The target is an FeS cluster biogenesis domain-containing protein from Saccharibacillus.

Target sequence: MRIQMDDYTESKIKEKIGDRPGSLRLVYDTINCGCNGVVTLQIADKPWETDVPVESDTFEVWTDRQQEQQFDPVMKLEADRDYPSFKLSSDGAVFSRNLRVTDLRE

Starting nanobody binder, numbered sequentially rather than by an antibody scheme: ELQLVESGGGLVQAGGSLTVSCAASGFDIFYLGMGWSRQAPGKERELVAYIWVDGTALYEDTVKGRFTISRDNAKNTLYLQMNSLKPEDTAMYYCARGMDPGEPGTYWGQGTQVTVSG

Predicted structure:
């Protein structure tokens, strides 16, 4: 599994990481939304025990082992130019038009 | 352009110490984990040590307590301090981006030779 980002999207993710170390988790979050799961990008100190790697040119990226098959082999993350949100897609599908980035570091 | 350049290898006596370095360019090591792997003649490449973005380190069992992985984000450089070296540590040492040095898309340099003589 691989995630692609353009330079602008990378710059927006770097802004959210800031000067503290952080890895990224692309996951469906069922705990914080009270629903069947909302795809989200989390900034974390390290991967969770059940995480598996996602290839990225710029960032350390993880997804959940059981959720990996819910994504396509090549995913694309695009920052919106006008709003603080992201689009997550692949060649075959749009997974979110309004993906949020949540910082979970402590 | 992505580039990893290993250096600092050489010949050392058993029980000695050596530090190898990896200068990275074309990307910032602050945002992703980095690792060292090694390949002895006639053997498969194996992970030696890995450092997560938060500075937590993972070591192969045979090097635990002897080797220390570290990085200097300001110099964009990865280090492996090797102490109590054994002839079995003789190998070409590779700096790598990512955890699995055998996976497609993992970048590594040309390596630096470490030779431990008894």
């Amino acid at each position: 599994m691989r995630i692609q980002m353009d330079d602008y999207t990378e710059s927006k993710i770097k802004e959210k990481i800031g000067d503290r170390p952080g890895s990224l988790r692309l996951v469906y979050d069922t705990i914080n939304c009270g629903c069947n799961g909302v795809v989200t990008l989390q900034i974390a100190d390290k991967p969770w025990e059940t995480d598996v790697p996602v290839e990225s040119d710029t960032f350390e990226v993880w997804t959940d082992r059981q959720q990996e098959q819910q994504f396509d082999p090549v995913m694309k993350l695009e920052a919106d130019r006008d709003y603080p949100s992201f689009k997550l897609s692949s060649d075959g599908a749009v997974f979110s038009r309004n993906l949020r980035v949540t910082d979970l570091r402590e | 352009e992505l580039q990893l350049v290993e250096s600092g290898g050489g010949l050392v006596q058993a029980g000695g110490s050596l530090t190898v370095s990896c200068a990275a360019s074309g990307f910032d090591i602050f945002y992703l984990g980095m690792g060292w792997s090694r390949q002895a003649p006639g053997k498969e490449r194996e992970l030696v040590a890995y450092i997560w973005v938060d500075g937590t380190a993972l070591y192969e069992d045979t090097v635990k307590g002897r080797f220390t992985i570290s990085r200097d984000n300001a110099k964009n450089t990865l280090y492996l301090q090797m102490n109590s070296l054994k002839p079995e540590d003789t190998a070409m040492y590779y700096c790598a981006r990512g955890m699995d040095p055998g996976e497609p898309g993992t970048y590594w340099g040309q390596g630096t030779q470490v030779t431990v003589s008894g």

All structures and outcomes below are computed predictions, untested by experiment.

## Trial 1

What does D54N in the binder's CDR2 do?

Result: It is predicted to be beneficial. D54 only grazes target P21, D45 and K46, whereas N54 hydrogen-bonds to the backbone of D45. Removing a negative charge beside that aspartate may also help. This variant becomes the working design.

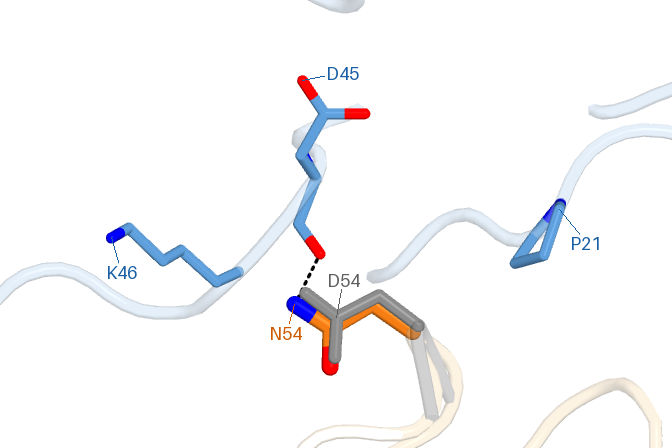
D54N near target P21, D45 and K46, with the old side chain gray, the new one orange and target residues blue. These views use one predicted model apiece and draw its polar contacts as dashes; some don't hold up in repeat predictions, and the text doesn't count them.

## Trial 2

How does M99F in CDR3 fare?

Result: The prediction is neutral. M99 brushes target W62, while F99 rests against both W62 and target P53. The added contact brings no evident advantage, and M99 stays.

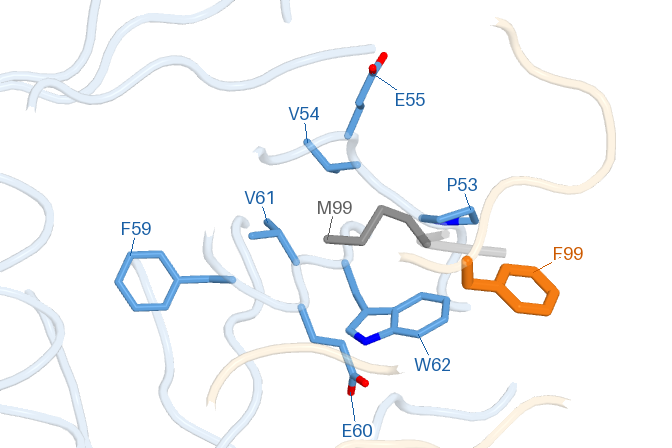
M99F with target residues including P53 and W62.

## Trial 3

What happens when F30P and Y31R in CDR1 accompany R97S in CDR3?

Result: The variant falls far behind in the prediction and is dropped. In the working design, F30 lies against target D19, R20 and P21, Y31 against target K14, I17 and F59, and R97 forms a salt bridge with target D57. The variant cannot be placed reliably, and this trial cannot apportion blame.

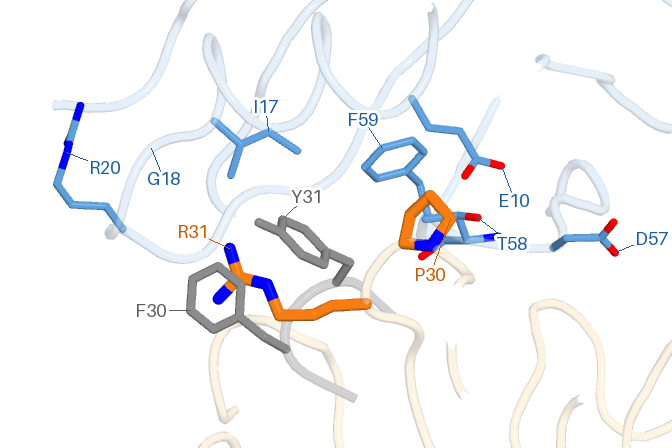
Y31R and F30P overlaid on the earlier pose, near target I17, R20 and F59.

## Trial 4

What do Y31L, W52L and T106I, one in each CDR, do together?

Result: They are predicted to be neutral and are not kept. Binder L31 trades target I17 for T58 but retains K14, F59 and the backbone hydrogen bond with E60. Binder L52 still meets target P47 and W62 and adds E60, while I106 newly skims target E55. Elsewhere, binder M99 settles against W62 and G33 loses its bond to E60. Leucine may preserve enough of the aromatic residues' hydrophobic packing.

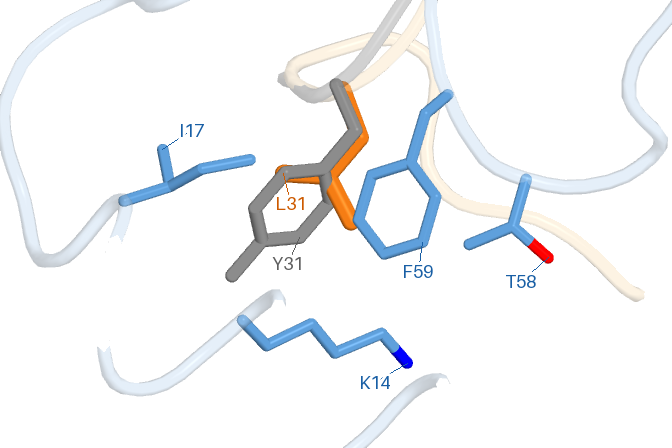
Y31L beside target K14, I17, T58 and F59.

## Trial 5

What does Y31R do alone?

Result: It is predicted to diminish binding sharply, so Y31 stays. No dependable pose remains. Tyrosine sits against target I17, F59 and K14, and arginine's positive charge plausibly suits neither the hydrophobic pair nor the lysine.

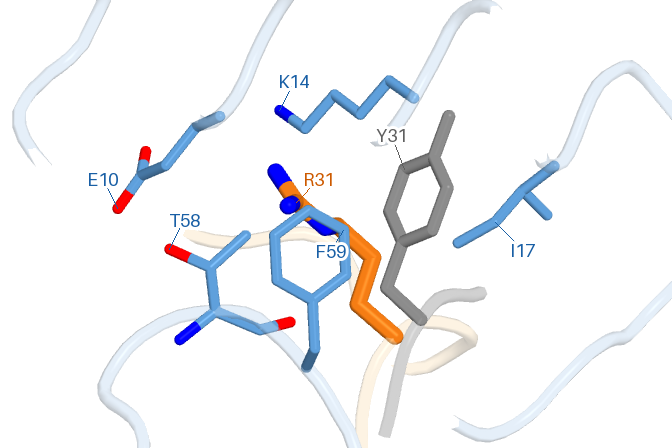
Y31R overlaid on the earlier pose, near target K14, I17 and F59.

## Trial 6

How does Y31R fare with G33L and V53Y?

Result: The set is predicted to be strongly deleterious and is discarded. Binder G33 and V53 both make backbone hydrogen bonds to target E60, and V53 contacts target G22 and S23. The variant has no reliable placement. Larger side chains might crowd these spots, but Y31R alone could explain the loss.

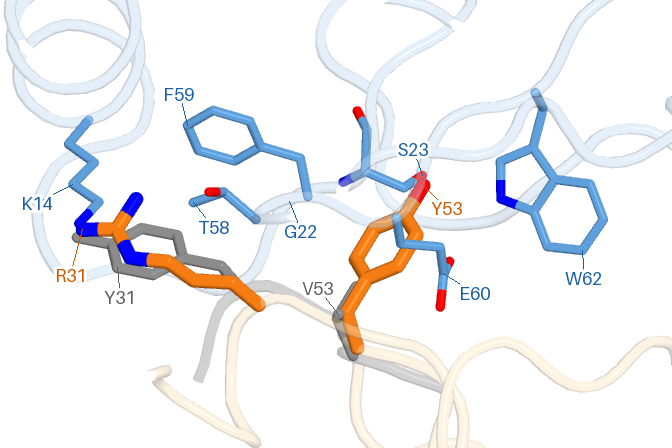
V53Y and Y31R overlaid on the earlier pose, near target K14, G22, S23 and F59.

## Trial 7

What follows from Y31E, G33Y and M99E?

Result: This combination comes out far behind in the prediction and is not adopted. Its position on the target is uncertain. Binder M99 has little contact to lose, so likelier causes are a charge beside target I17 and F59 or a bulky ring beside target E60, though neither is isolated.

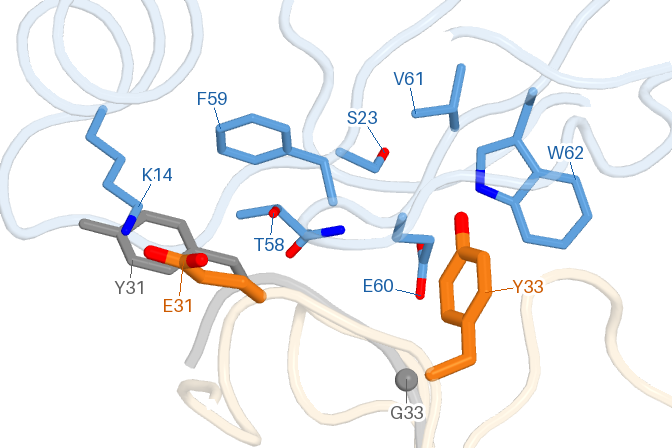
Y31E and G33Y overlaid on the earlier pose, near target K14, F59 and E60.

## Trial 8

What is the effect of G33S, T56D and D100S?

Result: Together they are predicted to boost binding, and all three join the working design. Binder S33 keeps the backbone hydrogen bond to target E60 and adds one through its hydroxyl. Binder D56 forms a salt bridge with target K46, where T56 has no lasting contact. Position 100 makes no steady contact either way.

Nearby, binder N54 exchanges its bond to target D45 for packing against K46, and L32 leaves target T58. Binder R97 loses packing against target D57 but bonds to the backbone of target S56. The new polar contacts plausibly help, but no single substitution can be credited.

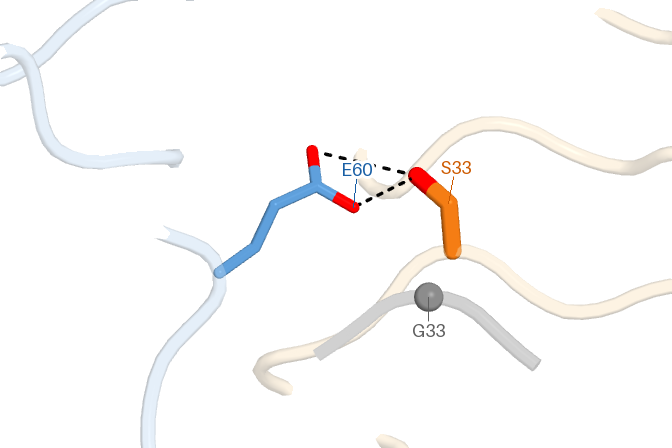
G33S beside target E60.

## Trial 9

How does G105S in CDR3 compare?

Result: It comes out level in the prediction, and G105 stays. The glycine's faint contact with target E55 disappears, while binder E103 gains contact with target P53. Position 105 appears peripheral.

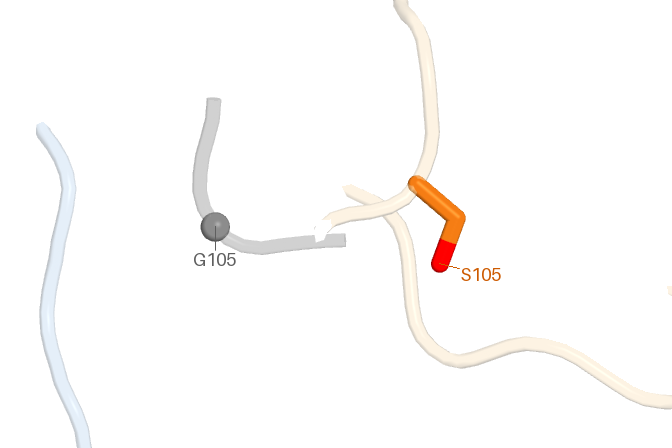
G105S with the old binder overlaid on the new pose and no target residue close enough to draw.

## Trial 10

What happens with the reversions S33G, N54D and S100D?

Result: They are predicted to be highly deleterious and are rejected. The variant, left with only T56D, has no trustworthy pose. Losing the serine's bond to target E60 and restoring a charge beside target D45 may both matter. T56D apparently cannot sustain the gains alone.

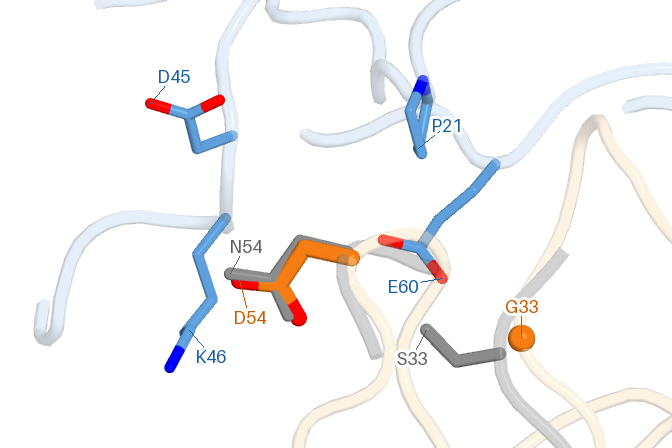
N54D and S33G with target P21, D45, K46 and E60.

## Trial 11

What does V53K in CDR2 do?

Result: Predicted binding is greatly diminished, so V53 stays. Valine fits against target G22 and S23, whereas the lysine variant cannot be positioned with confidence. A long, charged side chain probably suits this close contact poorly.

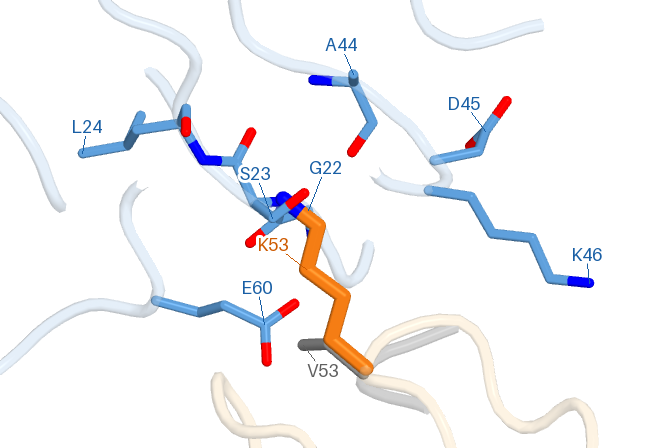
V53K overlaid on the earlier pose, near target G22, S23, K46 and E60.

## Trial 12

How does N54D fare alone?

Result: It comes out behind in the prediction, and N54 is retained. Asparagine contacts target D45 and K46, while aspartate gains a salt bridge with K46 but loses D45. Repulsion from D45 may outweigh the new attraction, consistent with trial 1.

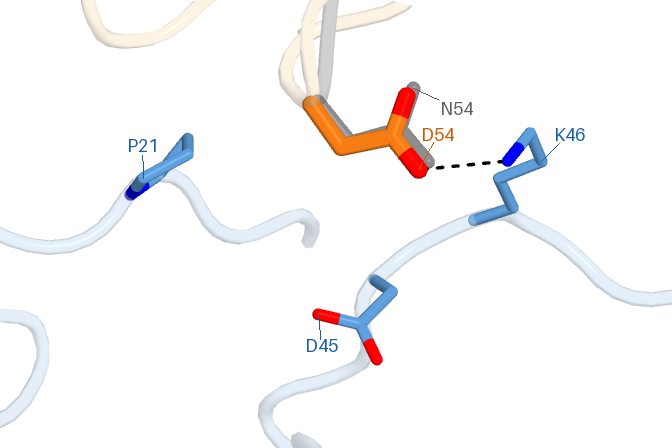
N54D beside target P21, D45 and K46.

## Trial 13

What is the effect of Y31I?

Result: The substitution is predicted to be strongly deleterious and is dropped. No convincing pose preserves the tyrosine's packing or its backbone bond with target E60. Since leucine is tolerated in trial 4, albeit with other substitutions, shape seems to matter: isoleucine branches next to the backbone and may disturb that bond.

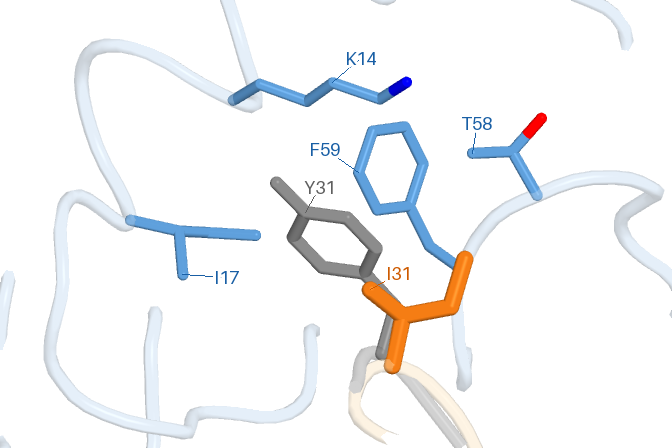
Y31I overlaid on the earlier pose, near target K14, I17, T58 and F59.

## Trial 14

What does Y31R do now that the binder carries S33, D56 and S100?

Result: It again lands far behind in the prediction and is set aside. The variant lacks a reliable pose, suggesting that the added bonds to target E60 and K46 cannot replace tyrosine's fit against target K14, I17 and F59.

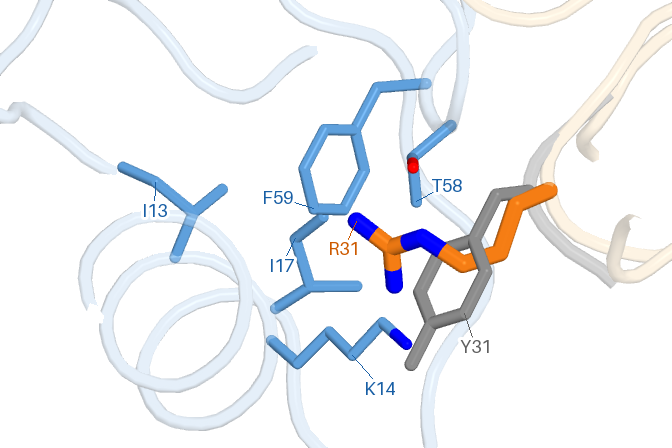
Y31R overlaid on the earlier pose, near target I13, K14, I17 and F59.

## Trial 15

How do F30M, Y31E and V53Q fare together?

Result: They are predicted to diminish binding severely, and none is kept. They alter the side chains facing target D19 to P21, I17 and F59, and G22 and S23, respectively, and the new placement is uncertain. Lost hydrophobic packing is a plausible cause, but the individual effects cannot be separated.

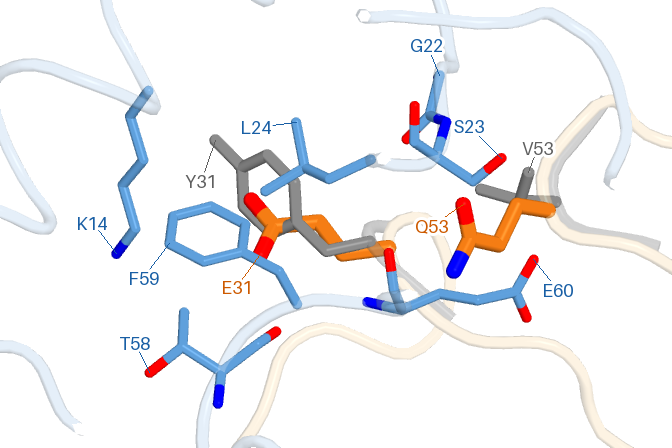
V53Q and Y31E overlaid on the earlier pose, near target K14, G22, S23 and F59.

## Trial 16

What does L32F in CDR1 do?

Result: It comes out ahead in the prediction and enters the working design. Leucine contacts target F59 and E60, and phenylalanine also reaches T58. The broader packing may outweigh the loss of binder R97's hydrogen bonds to the backbone of target S56 and D57.

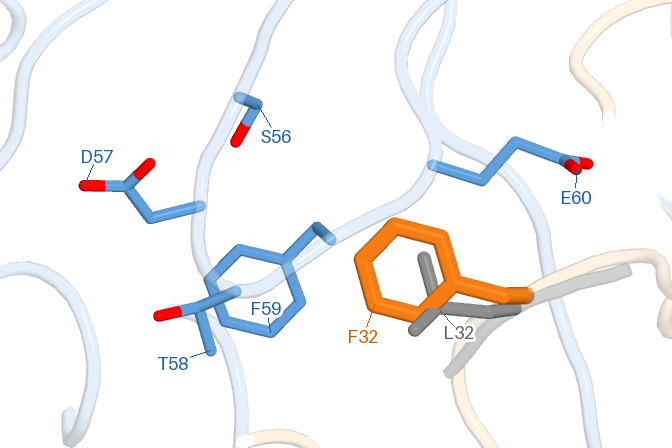
L32F beside target S56, D57, T58, F59 and E60.

## What the predictions favor

The best design carries L32F, G33S, D54N, T56D and D100S, and comes out far ahead of the start, with a confidently predicted interface.

Final sequence: ELQLVESGGGLVQAGGSLTVSCAASGFDIFYFSMGWSRQAPGKERELVAYIWVNGDALYEDTVKGRFTISRDNAKNTLYLQMNSLKPEDTAMYYCARGMSPGEPGTYWGQGTQVTVSG

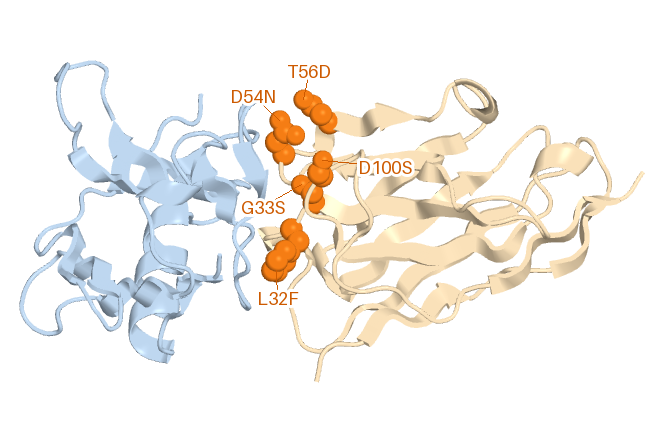
The final complex, with the target pale blue, the binder pale orange and side chains that differ from the start as orange spheres.

CDR1 and CDR2 carry the modelled interface. In CDR1, the predictions favor aromatic side chains: F30 against target D19 to P21, Y31 against target K14, I17 and F59, and F32 along target T58 to E60. Target E60 also hydrogen-bonds with the backbone of binder Y31 and with the small, polar S33.

In CDR2, they favor hydrophobic W52 against target K46 and P47, compact V53 against target G22 and S23, and neutral N54 beside target D45. Acidic binder D56 pairs with target K46, though its benefit, like that of S33, is seen only in combination.

The substitutions to avoid are arginine or isoleucine at binder position 31, lysine at 53 and aspartate at 54. Glutamate at 31 and bulky residues at 33 are suspect but never tested alone, and extra CDR3 contact brings no predicted gain by itself.